Engineer: The site on this target, a restriction endonuclease from Cyanobacteriota, features a tryptophan on a strand, flanked by loops rich in tyrosine, lysine and arginine. The binder is a 66-residue minibinder.

The target sequence is MLTKANEIYTLLIENQITKNQGDITFDFLNISIKINEKSAVGDLFQEWLAEWMRQQGIKFRIKQNSQEFPDFLLDEDSNTKDLLEIKTFYSSPNFDVANFEAYCDSLTKQAYRLDADYLIFSYDINNYKFQIKEVWLKKIWEITGKSKKYPIRCQAKRNVIYNIRPVAWYSARNKYKPFKSRLDFVTALHDTLMQYHITQEDSHNWLEKVKNNYWDHTQVEL

The starting binder is DEEKEKEIRELKWDFLFQVSQLIEKYDEKAENNGPGGLTIKDYKNFIYTFKKFYNKFKKYVKKVLQ

A model of the two together, with the target as the first chain:
């Protein structure tokens, strides 16, 4: 089914988000400055997007804890449908998709997260001018893939996996292609858990739990 | 033209992606080695690989522009 995120994506393209240039300003006590700082752009853009959506008449909710998944609840009533996540990057598309252990754990109780939409923005900020260079609407399996060391590309140190990270989904030159399906992605997560040396009692049963939870929430086989 | 600009942008992202992976590799190595981290040889290998990625990037950009 086409999602509310698809409508938002189409509206962004129709409103030429990649063809416009702007400023980021901070106004306080009659002093106004322009921002040429990259570190806060993601949060600022997300606030801009929320206001833009309101002006388009798009209804959504935001959780009180802004660090909680998802960034936006696009369904007026459901906390499990039409989940939207926002990702931005300036230079390298090597952003953190999700914390590996937390994400895997969440799927045993919240497997509907697998269907969340990701709106991904490439931005540039140069000489105090802000631009969106490209926008993608993707599912999590469409931006992730295998790596040499693990069945899913991730950040790891001392055999401890921290973050799931993307493959170069945008590139035809990419050595590691995105996963082709939700099930392929979940299978890769399971294989990574089995390979990962932190022993949790549930690692062998994790996949069955995720499949059952997904069915319970969606009435669709994984 | 817009198609060339997009292709060059993607080539830049490819290069930066490779650099990010290279940094991740050596950060992991430093972490595994504990105090002292990376050797002089490690830094030389990092620089060598970085230059290889950069030279490849420059070569591809030239092909697009010509």
């Amino acid at each position: 089914m086409l999602t509310k995120a698809n409508e938002i994506y189409t509206l962004l393209i129709e409103n030429q988000i990649t063809k416009n240039q702007g400023d980021i300003t901070f106004d306080f006590l009659n002093i106004s400055i322009k921002i040429n700082e990259k570190s806060a752009v993601g949060d600022l853009f997300q606030e801009w997007l929320a206001e833009w959506m309101r002006q388009q008449g798009i209804k959504f909710r935001i959780k009180q804890n802004s660090q909680e998944f998802p960034d936006f609840l696009l369904d007026e009533d459901s906390n499990t449908k039409d989940l939207l996540e926002i990702k931005t990057f300036y230079s390298s598309p090597n952003f953190d998709v999700a914390n590996f252990e937390a994400y895997c754990d969440s799927l045993t109780k919240q497997a509907y997260r697998l269907d969340a939409d990701y709106l991904i923005f490439s931005y540039d900020i140069n000489n105090y001018k802000f631009q969106i260079k490209e926008v993608w609407l993707k599912k999590i399996w469409e931006i992730t893939g295998k790596s040499k060391k693990y069945p899913i590309r991730c950040q790891a140190k001392r055999n401890v996996i921290y973050n799931i990270r993307p493959v170069a989904w945008y590139s035809a030159r990419n050595k590691y292609k995105p996963f082709k399906s939700r099930l392929d992605f979940v299978t890769a997560l399971h294989d990574t858990l089995m390979q990962y040396h932190i022993t949790q009692e549930d690692s062998h049963n994790w996949l069955e739990k995720v499949k059952n939870n997904y069915w319970d929430h969606t009435q669709v086989e994984l | 033209d817009e198609e060339k600009e997009k292709e060059i942008r993607e080539l830049k992202w490819d290069f930066l992606f490779q650099v990010s992976q290279l940094i991740e590799k050596y950060d992991e190595k430093a972490e595994n080695n504990g105090p002292g981290g990376l050797t002089i040889k490690d830094y030389k290998n990092f620089i060598y690989t970085f230059k290889k990625f950069y030279n490849k990037f420059k070569k591809y950009v030239k092909k697009v522009l010509q």

Analyst: Every structure and outcome here is computed, and only experiments could confirm them. The binder meets the target with its first helix, where all the mutations lie. Each variant is compared with the incumbent, the best design so far.

Engineer: What do L16F and N32M do together?

Analyst: The variant scores level with the incumbent, so neither is kept. The binder's Phe16 rests against the target's Ser91 and Ser92 as leucine does, and Met32, like asparagine, only grazes the target's Arg158. The binder's Glu31 also loses its salt bridge to that arginine. The added hydrophobic bulk finds no new partner.

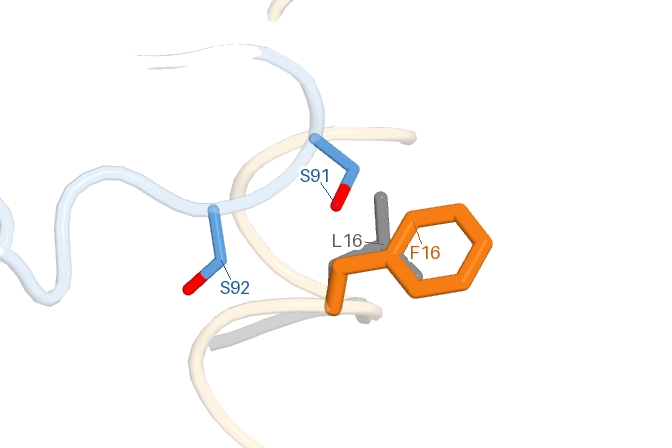
L16F beside target Ser91 and Ser92, with the old side chain gray, the new one orange and target residues blue. Only one of the repeated predictions is pictured each time, with dashes for its possible hydrogen bonds; the text counts only contacts that most of the models share.

Engineer: And L16N with Q21M?

Analyst: That pair is computed to be favorable and becomes the incumbent. Asn16 stays against the target's two serines and adds a hydrogen bond to the Ser91 backbone, as an amide can beside a polar loop. Met21 lies against the target's Arg153, which glutamine hardly reaches. Either could help, but the mutations arrive together, so neither gets the credit alone.

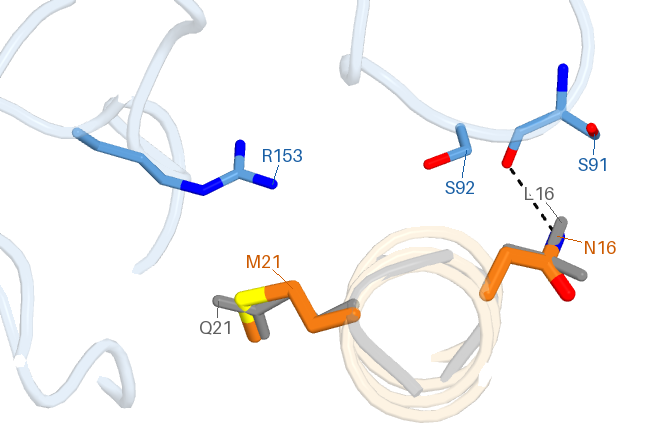
L16N and Q21M with target Ser91, Ser92 and Arg153.

Engineer: How does L11Y fare?

Analyst: Predicted affinity is essentially unchanged, and Leu11 stays. Both side chains lean on the target's Arg173. Small contact shifts elsewhere, including a lost hydrogen bond between binder Asp14 and target Ser171, appear to balance out.

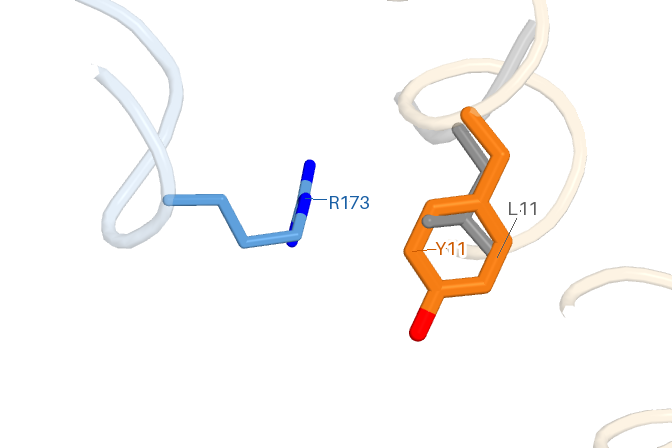
L11Y next to target Arg173.

Engineer: What about shortening an acid with E24D?

Analyst: It scores about the same, so Glu24 remains. Aspartate keeps the hydrogen bond to the target's Asn94 and the salt bridge to Arg165, but loses the bridge to Arg153. Meanwhile the binder's Asn32 gains a hydrogen bond to the target's Arg158 backbone. Either acid seems to suit this basic patch.

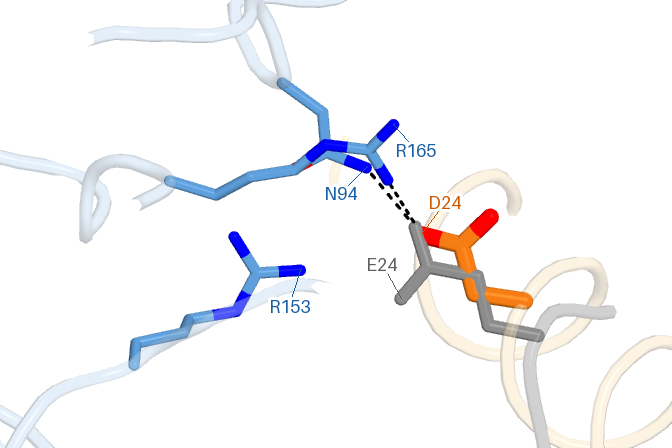
E24D among target Asn94, Arg153 and Arg165.

Engineer: What happens with M21L?

Analyst: The modelled interaction holds steady, and Met21 is retained. The branched leucine makes only glancing contact with the target's Arg153, and the binder's Phe17 slips off target Pro93 and Asn94. This suggests that close packing at position 21 is not essential.

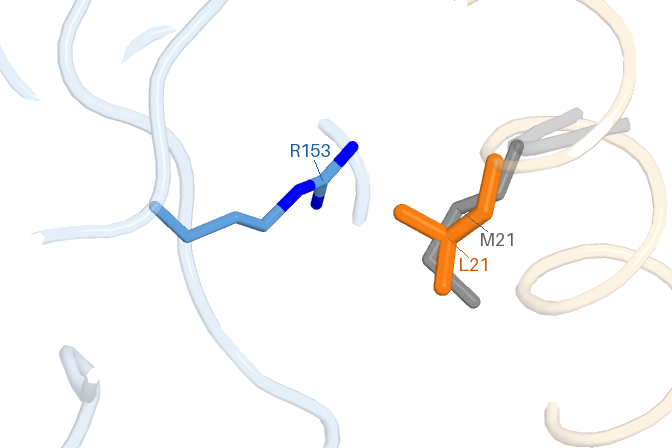
M21L beside target Arg153.

Engineer: And F17L?

Analyst: This mutation is expected to enhance affinity and is carried forward. Phenylalanine spreads over the target's Pro93, Asn94, Arg153, Pro166 and Val167, whereas leucine sits against Pro93, Asn94 and Ala168. The binder's Ser20 switches its hydrogen bond from target Asn94 to Ser92, and its Glu28 now touches target Ala156. The smaller side chain may let the helix settle more comfortably against these loops.

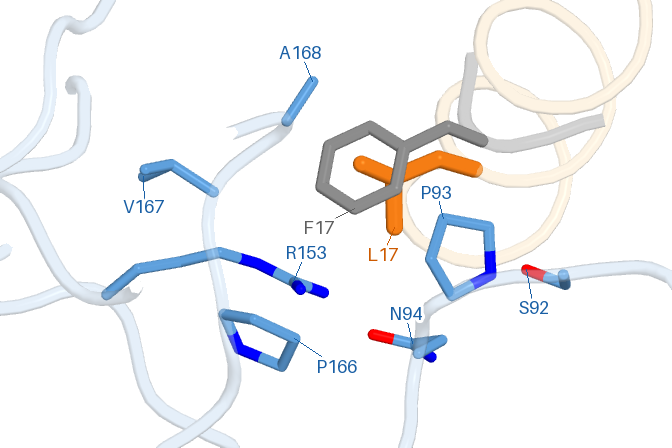
F17L with target Ser92, Pro93, Asn94, Arg153, Pro166, Val167 and Ala168.

Engineer: What does E31S do?

Analyst: The modelled interaction gets stronger, making this the new incumbent. Glutamate forms a salt bridge with the target's Arg158 and hydrogen bonds to it through the binder's backbone. Serine gives up the charge pair, nestles against target Lys157 and Arg158, and bonds to the arginine's own backbone. The binder's Asn32 gains a hydrogen bond to the target's Asn159 backbone, and its Glu28 meets target Tyr150. A close fit to this loop seems worth more than the salt bridge.

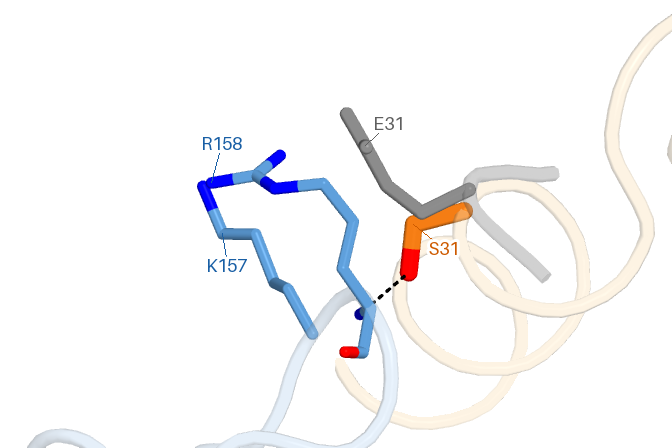
E31S beside target Lys157 and Arg158.

Engineer: What about S31D at that same position?

Analyst: It scores far below the incumbent and is dropped. Aspartate still touches the target's Arg158, but loses the bond to its backbone and the contact with Lys157. The binder's Asn32 loses its bonds to that loop, and its Glu28 no longer rests on target Tyr150. A carboxylate cannot donate a hydrogen bond as a hydroxyl can, which may unsettle the arrangement despite the positive charges nearby.

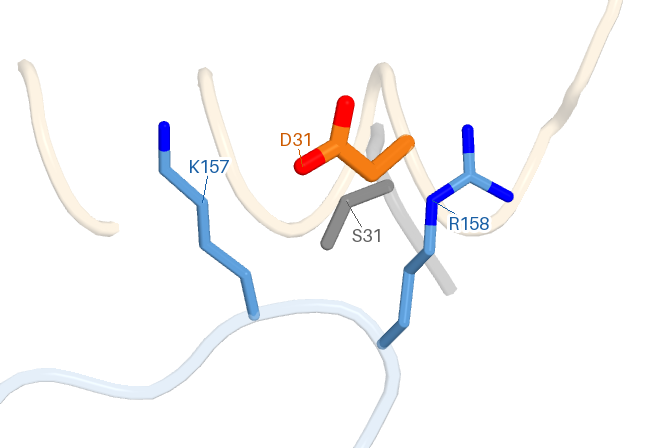
S31D beside target Lys157 and Arg158.

Engineer: How does the charge reversal K25E come out?

Analyst: It is computed to be neutral, so Lys25 stays. Lysine has no lasting partner on the target, while glutamate forms a salt bridge with the target's Lys148. Such a pair may gain little more than it costs to pull both charges away from water.

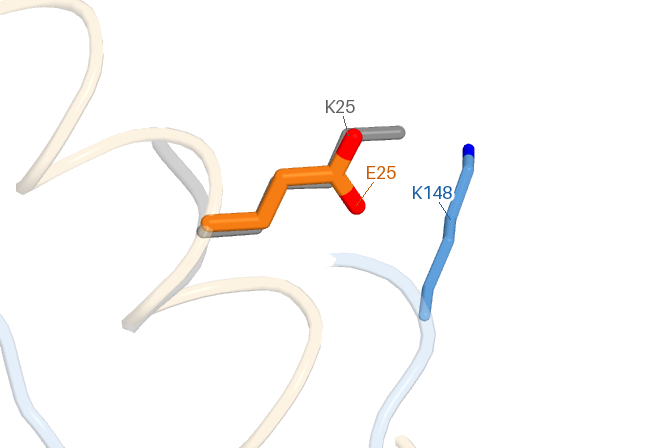
K25E with target Lys148.

Engineer: What if L17F puts the ring back, now that Ser31 is present?

Analyst: The modelled interaction gets weaker, and Leu17 is kept. The ring reaches the target's Arg153 and Val167 but leaves Asn94. The binder's Trp13 loses contact with target Pro93, its Asn16 stops packing against target Ser92, and its Ser20 bonds to target Asn94 in place of Ser92. Both directions of the swap favor leucine, plausibly because the ring disturbs its neighbors.

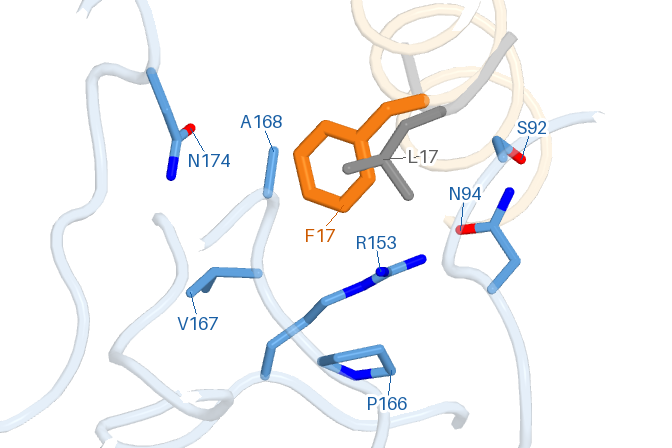
L17F with target residues including Ser92, Asn94, Arg153, Val167 and Ala168.

Engineer: And S31A?

Analyst: That is expected to reduce affinity, so serine stays. Alanine still fits against the target's Lys157 and Arg158, but has no hydroxyl for the Arg158 backbone, and the bond from binder Asn32 to target Asn159 disappears too. Small size alone apparently does not account for serine's advantage.

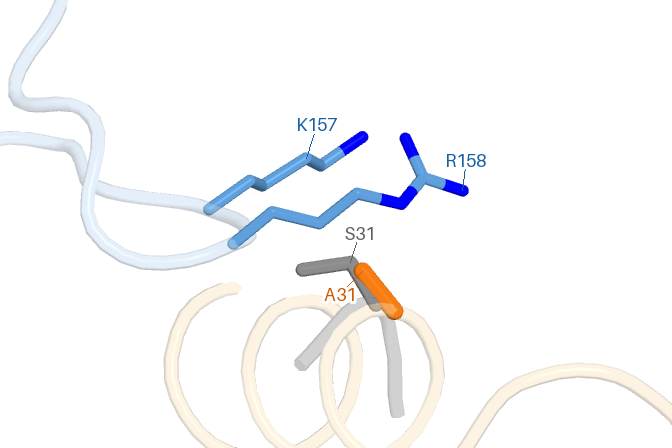
S31A beside target Lys157 and Arg158.

Engineer: What comes of combining E10V and Q18N?

Analyst: The combination is computed to be strongly unfavorable and is discarded. In the incumbent, Glu10 lies against the target's Tyr170 and pairs with Arg173, while Gln18 makes no consistent contact. The variant cannot be placed reliably on the target, so contacts cannot explain the drop, and neither mutation can be singled out.

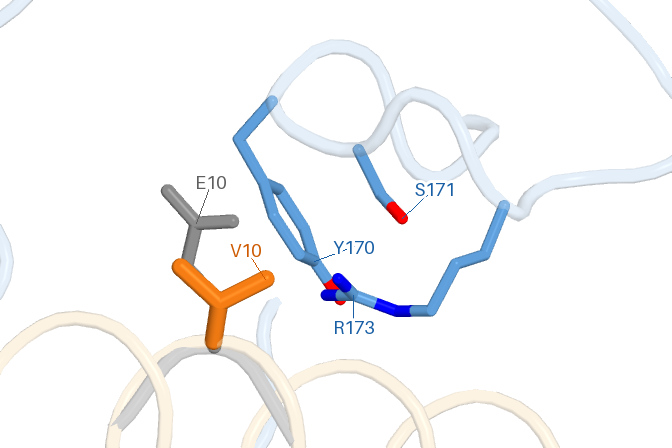
E10V with target Tyr170, Ser171 and Arg173, the variant overlaid on the incumbent's pose.

Engineer: What is the effect of W13R?

Analyst: Predicted affinity falls sharply, and Trp13 stays. Its indole sits among the target's Phe89, Pro93, Ser122, Glu134, Tyr170 and Trp136, the strand tryptophan you mention, while its backbone hydrogen bonds to Tyr170. With arginine, no trustworthy binding arrangement emerges. A flexible, charged side chain is probably a poor replacement in this largely aromatic pocket.

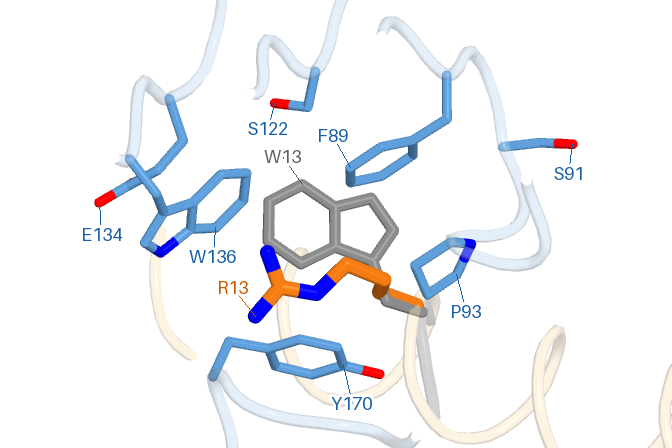
W13R overlaid on the incumbent's pose, with target residues including Phe89, Pro93, Glu134, Trp136 and Tyr170.

Engineer: How about E10N by itself?

Analyst: It scores on a par with the incumbent, which keeps Glu10. Asparagine maintains contact with the target's Tyr170 but forfeits the salt bridge to Arg173. That bridge looks dispensable, so its loss alone is unlikely to explain the result for E10V with Q18N.

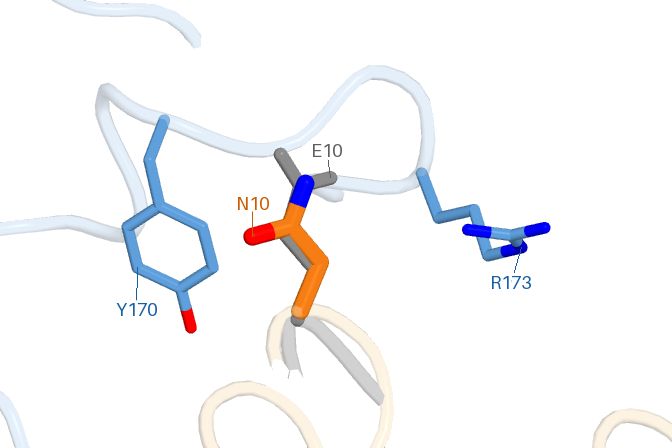
E10N near target Tyr170 and Arg173.

Engineer: And W13L?

Analyst: The modelled interaction gets much weaker, so the incumbent stands. Leucine retains the backbone bond and the contacts with the target's Phe89, Pro93, Trp136 and Tyr170, but falls short of Ser122 and Glu134. Farther along, the binder's Glu28 loses its packing against target Lys149 and its hydrogen bond to Tyr150. Together with the arginine result, this suggests that the pocket needs the broad, flat indole, and that hydrophobicity alone is insufficient.

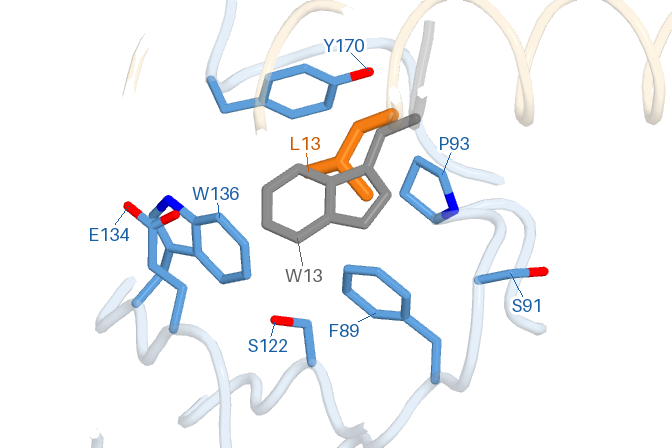
W13L with target residues including Phe89, Pro93, Ser122, Glu134, Trp136 and Tyr170.

Engineer: What does E24K do?

Analyst: It is expected to reduce affinity greatly and is not adopted. Glu24 hydrogen bonds to the target's Asn94 and pairs with Arg153 and Arg165, while the lysine variant has no dependable placement. Repulsion from those arginines is a likely cause, consistent with aspartate being tolerated.

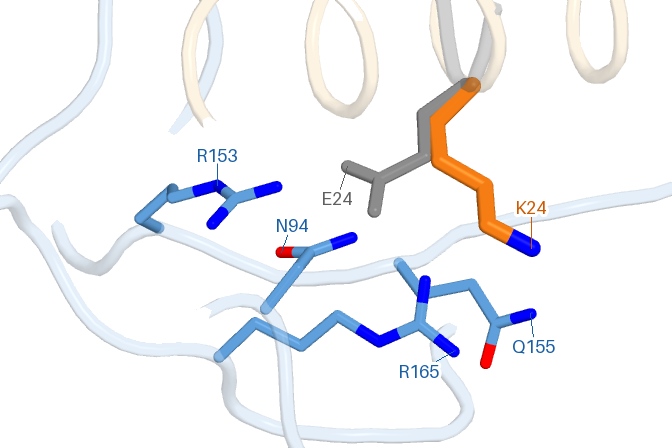
E24K overlaid on the incumbent's pose, with target Asn94, Arg153, Gln155 and Arg165.

Engineer: Which design is best overall?

Analyst: The one carrying L16N, F17L, Q21M and E31S. It scores far above the starting binder, and its interface is predicted with confidence.

Its sequence is DEEKEKEIRELKWDFNLQVSMLIEKYDEKASNNGPGGLTIKDYKNFIYTFKKFYNKFKKYVKKVLQ

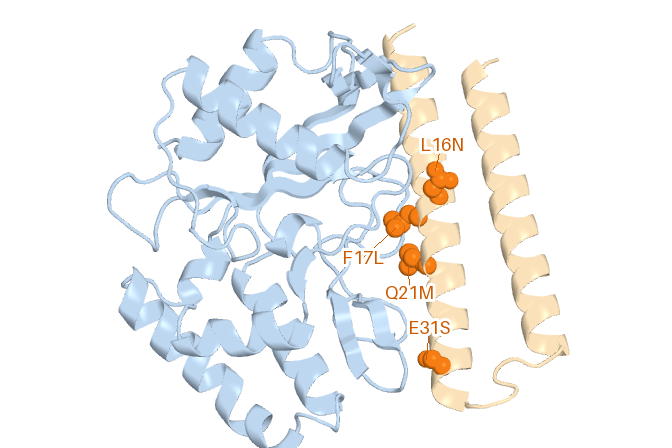
The whole final complex, with the target pale blue, the binder pale orange and side chains that differ from the start as orange spheres.

Engineer: So what does this target want from a binder?

Analyst: The predictions favor a helix with tryptophan at 13 to fill the aromatic pocket, an acid at 24 facing the target's Arg153 and Arg165, and serine at 31 as a small hydrogen bond donor to the target's Arg158 backbone, supported by the binder's Asn32. They prefer leucine to phenylalanine at 17. Asn16 and Met21 are favored as a pair, though leucine does about as well at 21.

They disfavor leucine or arginine at 13, lysine at 24, alanine or an acid at 31, and Val10 combined with Asn18. Adding a salt bridge at 25 or removing one at 10 changes little, so charge pairing seems to count only in particular places, even against a site this basic.